# A nanobody against a MoaF-like protein

A phenylalanine sits on a loop of this MoaF-like domain-containing protein from Bacteroidota, near strands bearing leucine, tyrosine and methionine side chains. The starting nanobody is modelled against this surface. All structures and binding effects here come from prediction, not from experiment.

Target sequence: MKNSLTGKTFLADLGAFKSELFFESENSLVFKIVDGGGPGEQGHTEKVQITISQVRPQVYMVAWKEATGATVTHIEDHENGILYSNATLPDGSFYPMKGTIRIL

Starting nanobody: QVQLVESGGGLVQAGGSLRLSCGASGTISGILKTGWYRQASGKQRELVASILFYGYTKYADSVKGRFTISRDNAKNTVYLQMNSLKPEDTAVYYCKATILQGDEFVDYWGQGTQVTVSS

The predicted pose of the binder on its target:
């Protein structure tokens, strides 16, 4: 393994919604939007090409563009279980979010 | 700070349609999620439909195919189009929004609007 995230799945909990993050390779991620509601109602799943930088041990910056044109940048502090997620939609609206991240 | 105002409720015959609106006013940095909930007399409040800032929607099984949630970001307004209404849809309908304020998410509820479906 070339970094500690590859091959693992994480739960990102941003409060109003959750996302499962599967780091398929060093440059690809499959995410699934998971709502705390019932099963089968959520489930937008998308494979994205990621840029990943190790900021320091167990802390990564992960960035990608989604098929819609939305962009996402994460700061993932896997040591302390803290997630910052900035999402910018194609219309320019901006959602700076903070939550938690843990391995599944 | 933030106020949610529902409108569009009323009395309608079974098979009819109504459109509810939930307008948000005040100092708003971003609306992460908006949902419609309903509470029939003597029942617990239940989720009817929700929409995320991404545009992804979720519906209760009892309303799928009949209700549609949508939003107008320019007006900070979310709509619930209710078609093919049944007497069992009779309830007070509430809007809930999760709104970014500073670096925290805060939930707000509207006062509710009555929907009555007569047979």
């Amino acid at each position: 393994m070339k970094n500690s995230l590859t091959g693992k799945t994480f739960l990102a909990d941003l409060g109003a919604f959750k996302s499962e993050l599967f780091f398929e390779s060093e440059n690809s991620l499959v995410f699934k939007i998971v709502d705390g509601g019932g099963p089968g109602e959520q489930g937008h799943t998308e494979k994205v090409q990621i840029t990943i930088s190790q900021v320091r041990p167990q802390v990564y910056m992960v960035a990608w563009k989604e098929a819609t044109g939305a962009t996402v940048t994460h700061i993932e502090d896997h040591e302390n279980g803290i997630l910052y997620s900035n999402a910018t939609l194609p219309d320019g609206s901006f959602y700076p979010m903070k939550g938690t991240i843990r391995i599944l | 700070q933030v106020q949610l105002v529902e409108s569009g409720g009323g009395l309608v015959q079974a098979g009819g349609s109504l459109r509810l609106s939930c307008g948000a006013s005040g100092t708003i940095s971003g609306i992460l999620k908006t949902g419609w909930y309903r509470q029939a007399s003597g029942k617990q409040r239940e989720l009817v439909a929700s929409i995320l800032f991404y545009g992804y929607t979720k519906y209760a099984d009892s309303v799928k195919g009949r209700f549609t949630i949508s939003r107008d970001n320019a007006k900070n307004t979310v709509y619930l189009q209710m078609n093919s209404l049944k007497p069992e849809d009779t309830a007070v309908y509430y809007c809930k929004a999760t709104i970014l304020q500073g670096d925290e998410f805060v939930d707000y509820w509207g006062q509710g609007t009555q929907v009555t479906v007569s047979s």

Numbering is sequential along each chain, with no antibody scheme. Every swap is in the binder, and each mutant is compared with the parent, the best design so far.

At the outset, binder Phe53 in CDR2 lies against target Phe17, Ala87, Leu89, Tyr95 and Met97. CDR1 and CDR3 meet the target's loop at Ala16, and CDR3 also reaches target Pro96.

## The rim and the Ala16 loop

Introducing I31V and Y56F leaves predicted affinity about the same, so the parent stays. Either residue at CDR1 position 31 only grazes target Tyr95. In CDR2, Phe56 still rests on target Ile33 and His44 but lacks the hydroxyl that bonded to His44. That bond looks dispensable, although a new one from binder Tyr54 to target Glu66 may compensate.

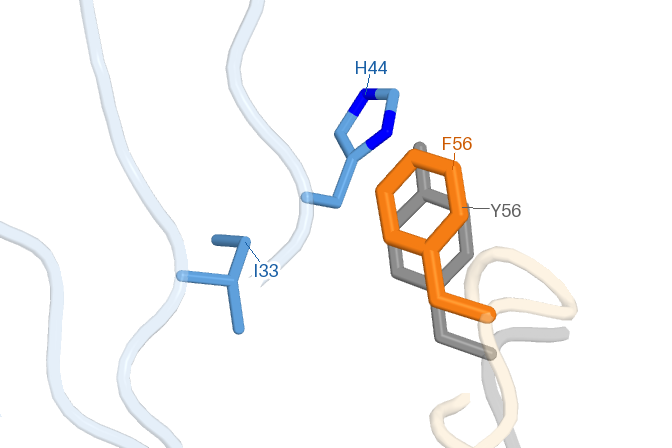
Y56F beside target Ile33 and His44, with the old side chain gray, the new one orange and target residues blue. Only one of the repeated predictions is pictured each time, with dashes for its possible hydrogen bonds; the text counts only contacts that most of the models share.

K33P, L52F and Y54P together greatly weaken predicted binding, and no reliable pose emerges. In the parent, binder Lys33 forms a salt bridge with target Asp35 and a hydrogen bond to the Ala16 backbone, while binder Leu52 touches target Phe17. Proline cannot make those polar contacts, and prolines in both CDR1 and CDR2 may distort the loops.

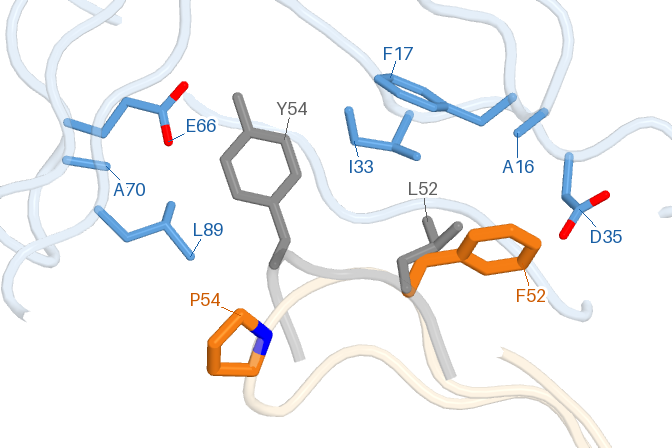
L52F and Y54P laid onto the parent's pose, near target Phe17, Glu66 and Leu89.

With I31L and T98Y, modelled binding improves, and this mutant becomes the parent. Leu31 remains marginal, while Tyr98 in CDR3 takes over threonine's contact with target Ala16, plausibly covering the loop better. Binder Leu32 and Leu100 gain target Tyr95, framework Asn73 bonds to target Asp91, and binder Phe105 leaves target Met97. Neither swap can claim the gain alone.

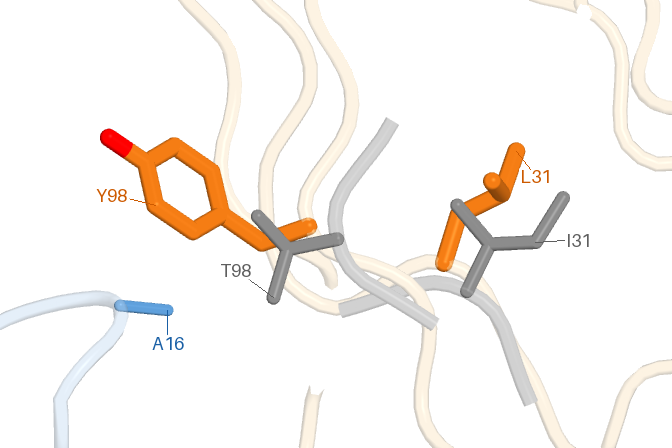
T98Y and I31L, with target Ala16.

## The hydrophobic patch around Phe17 and Tyr95

Introducing L31I, F53P and L100V sharply lowers predicted affinity and leaves the docking uncertain. Position 31 merely reverts. Proline, however, removes the ring spanning the target's hydrophobic patch, and valine shortens the side chain that reached target Tyr95 and Pro96. Losing the ring seems the likelier cause.

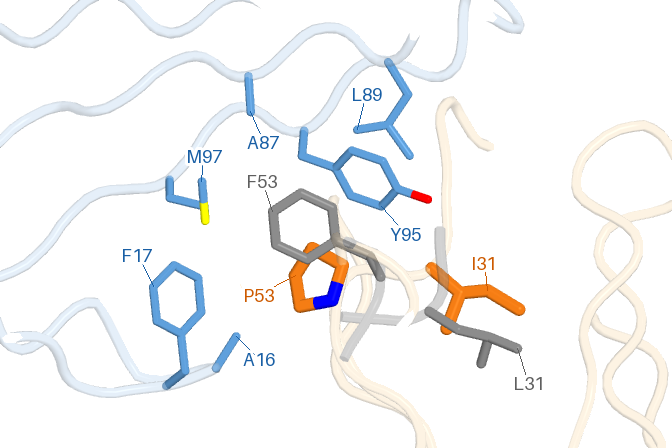
F53P and L31I, with target Phe17, Leu89, Tyr95 and Met97.

S29Y, L32F and F53K also weaken computed binding severely, with no dependable pose. Binder Ser29 only skirted target Phe94, but Leu32 fitted against target Ala16, Tyr95 and Met97. Larger CDR1 residues may crowd that area, and lysine at 53 would bring a charge onto a greasy surface.

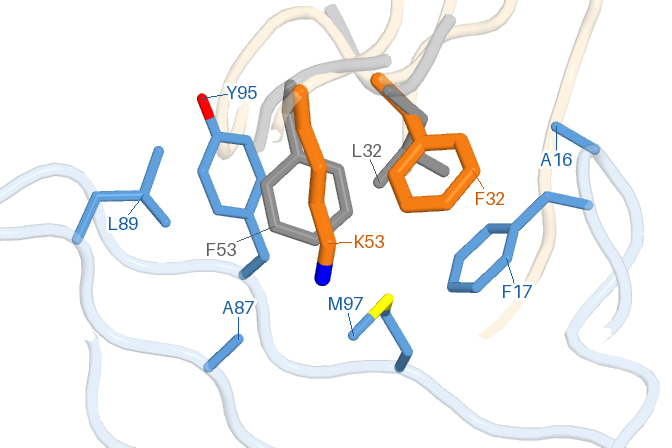
F53K and L32F, with target Ala16, Phe17, Tyr95 and Met97.

With F53H alone, predicted binding deteriorates. Histidine keeps target Phe17, Leu89 and Tyr95 but loses Ala87 and Met97, and binder Tyr56 gives up its bond to target His44. A smaller, more polar ring apparently covers this patch less well than phenylalanine.

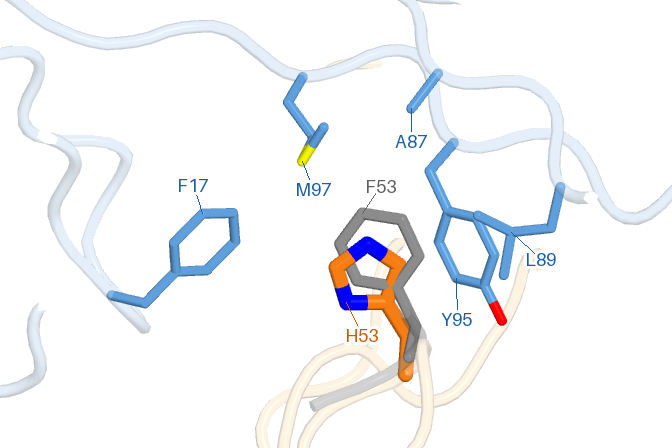
F53H among target Phe17, Ala87, Leu89, Tyr95 and Met97.

## CDR2 between Phe17 and His44

Introducing Y56R, Y98F and G102L cuts predicted affinity steeply, and the complex has no convincing pose. Arginine replaces the ring that lay on target Ile33 and His44, and position 98 loses its hydroxyl. Binder Gly102 hardly met target Pro96, but its flexibility may matter to CDR3. The causes cannot be separated.

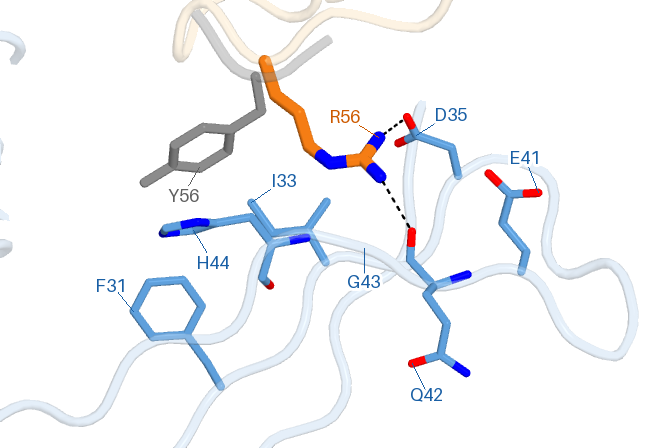
Y56R near target Ile33, Glu41 and His44.

L52P with Y56F greatly weakens modelled binding, again without a trustworthy pose. Phe56 was tolerated earlier, so suspicion falls on proline, which removes the leucine touching target Phe17 and constrains the CDR2 backbone.

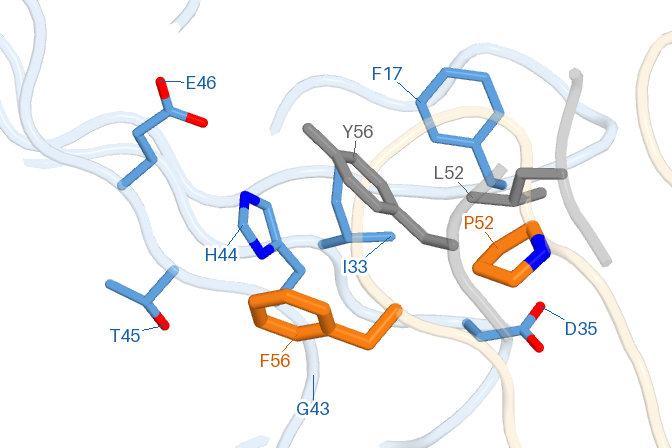
Y56F and L52P laid onto the parent's pose, near target Phe17, Ile33 and His44.

With L52W alone, predicted binding falls off. No secure pose remains to inspect, but the indole is probably too bulky for the space leucine occupies beside target Phe17.

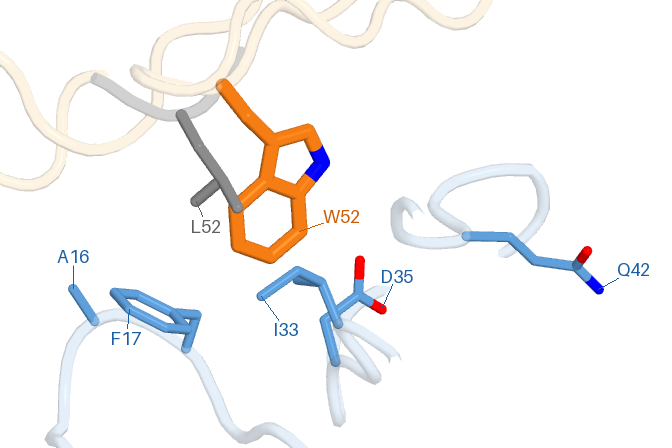
L52W near target Ala16, Phe17 and Ile33.

Introducing L52R and Y56V markedly reduces computed affinity and leaves the placement unresolved. Arginine puts a long, charged chain where leucine met target Phe17, and valine offers less reach toward target His44. Every replacement tried at 52 has been in a poorer mutant, suggesting that leucine's size and character suit the spot.

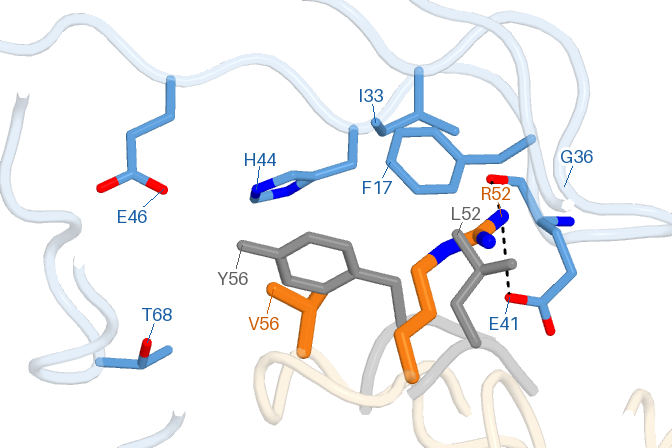
Y56V and L52R, with target Phe17, Ile33 and His44.

Y56L with Y98F leaves predicted binding essentially unchanged, and the parent is kept. Leu56 lies on target Gly43 and His44, without the hydrogen bond or the Ile33 contact, and binder Phe53 slips off target Ala87. Phe98 still covers target Ala16. Neither tyrosine hydroxyl appears essential.

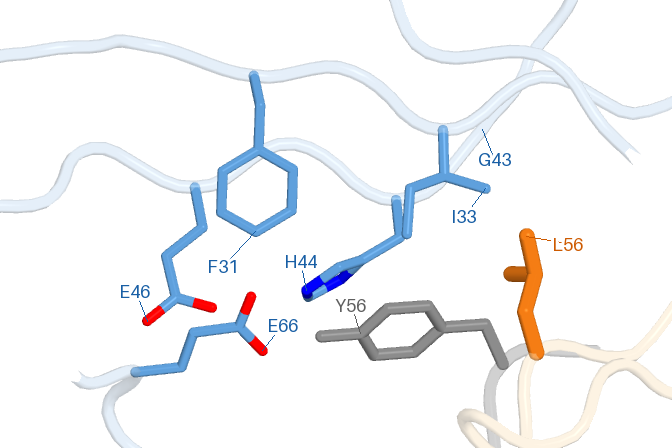
Y56L near target Ile33, Gly43 and His44.

## The Leu14 loop, the rim and the Lys98 strand

With F105N, modelled binding improves, giving a new parent. In CDR3, Phe105 had been lying on target Gly15 and Ala16, whereas asparagine hydrogen-bonds to the backbone of target Leu14. A small amide plausibly suits this exposed main chain better than a phenyl ring does.

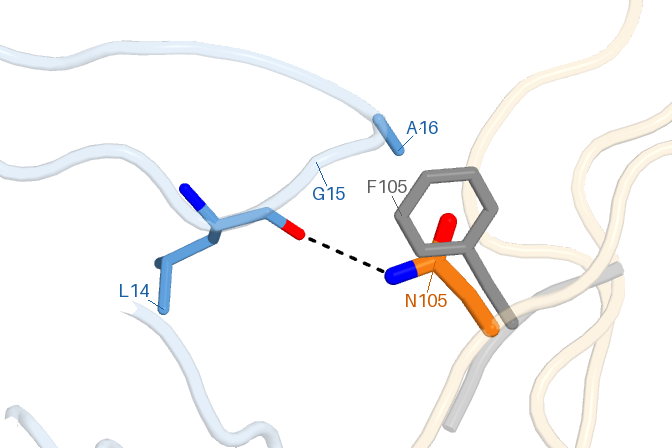
F105N beside target Leu14, Gly15 and Ala16.

Introducing Y56W leaves predicted affinity about level, and it is not retained. Tryptophan rests on target His44 as tyrosine does in this parent, and binder Asn105 gains a bond to the target's Ala16 backbone. The rim seems to accept extra bulk without rewarding it.

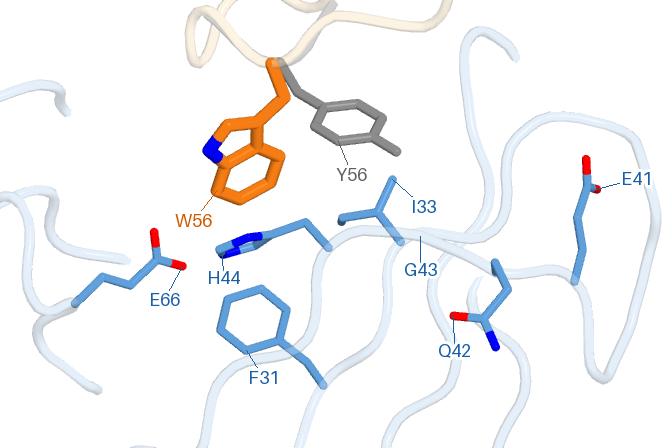
Y56W near target Ile33, Glu41 and His44.

K33L, Y56W and L100Y together strengthen predicted binding greatly, and all are carried forward. Leu33 only brushes target Ala16, which lysine pressed against. Trp56 shifts from target His44 to Ile33 and Glu41. Tyr100 lies along target Pro96, Met97 and Lys98, where leucine met Tyr95 and Pro96.

Elsewhere, binder Ser29 gains target Pro96, binder Leu52 gains target Ala16, and framework Asn73 bonds to target Tyr95. The losses are binder Leu32's contact with target Ala16, binder Lys58's salt bridge to target Glu41, and binder Asn105's bond to target Leu14. Since Y56W alone was neutral, the gain probably involves the other swaps or the combination, perhaps through a broad ring lying along the strand.

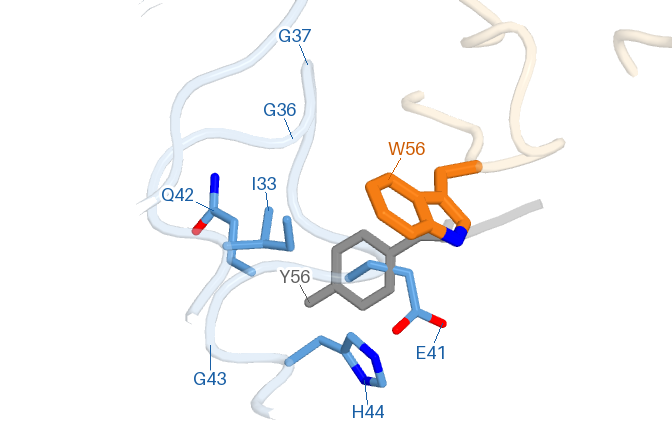
Y56W near target Ile33, Glu41 and His44.

With Y98N and D103L, computed binding deteriorates sharply. Asn98 scarcely reaches target Ala16, where tyrosine covered both Gly15 and Ala16. Leu103 loses aspartate's salt bridge to target Lys98, and binder Leu52 comes off target Ala16. CDR3 thus seems to lose its hold on both loop and strand.

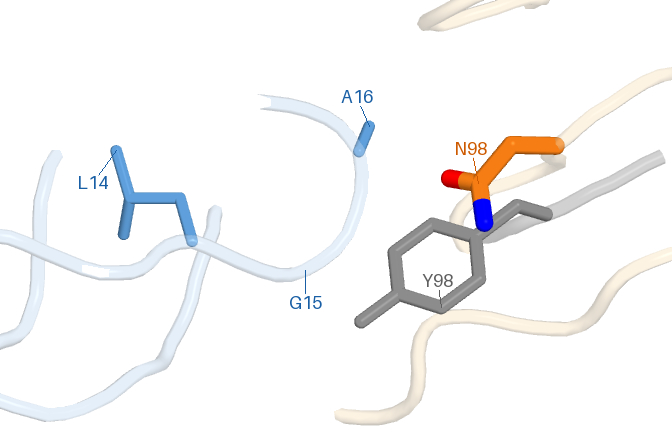
Y98N beside target Leu14, Gly15 and Ala16.

Introducing L32I, I99Y and D103L lowers predicted affinity, though less steeply. Ile32 keeps target Met97 but loses Tyr95, and neither residue at binder position 99 makes lasting contact. Leu103 bonds to target Lys98 through its backbone but cannot pair with the charge, and binder Leu52 again leaves target Ala16. D103L appears in both of these weaker mutants, which implicates the salt bridge without isolating it.

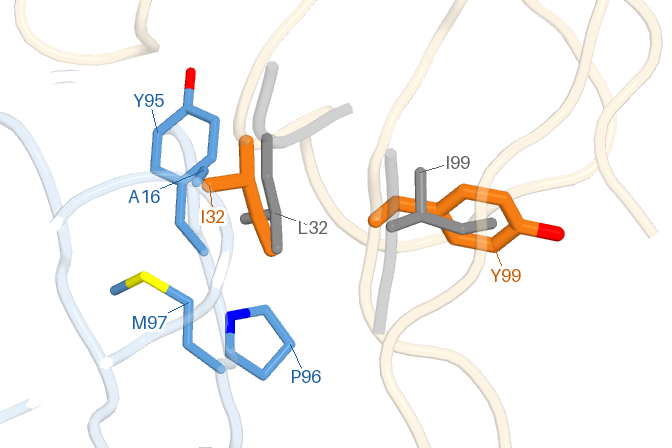
L32I and I99Y, with target Tyr95, Pro96 and Met97.

## The interface as a whole

The best design carries I31L, K33L, Y56W, T98Y, L100Y and F105N. It is predicted to bind far better than the start, with a confidently modelled interface.

Final nanobody: QVQLVESGGGLVQAGGSLRLSCGASGTISGLLLTGWYRQASGKQRELVASILFYGWTKYADSVKGRFTISRDNAKNTVYLQMNSLKPEDTAVYYCKAYIYQGDENVDYWGQGTQVTVSS

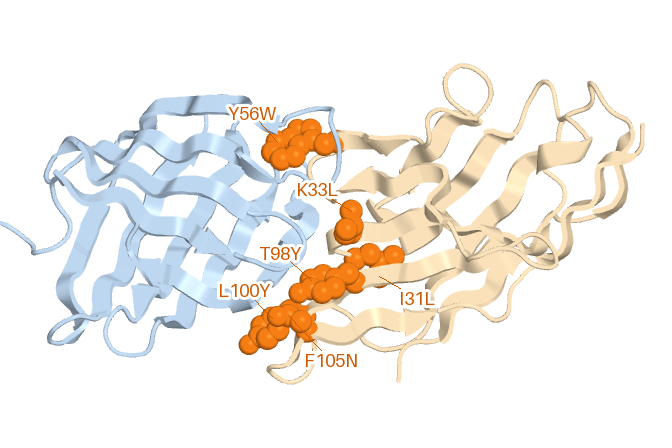
The final complex, with the target pale blue, the binder pale orange and side chains that differ from the start as orange spheres.

The predictions favor a hydrophobic core: binder Phe53 across target Phe17, Ala87, Leu89, Tyr95 and Met97, flanked by leucines at 32 and 52. In CDR3 they favor an aromatic ring at 98 over the target's Gly15 and Ala16, and a small amide at 105, which ends up bonded to the backbone of target Lys98. Binder Tyr100 along that strand and Asp103 paired with Lys98 also look useful, though neither was tested alone.

Hydrogen bonds from binder Tyr54 to target Glu66, and from framework Asn73 to target Asp91 and Tyr95, border the core. Binder position 56 is permissive, accepting aromatics or leucine. The models argue against prolines in CDR2, polar or charged residues at 53, extra bulk or charge at 52, and probably giving up the acid at 103.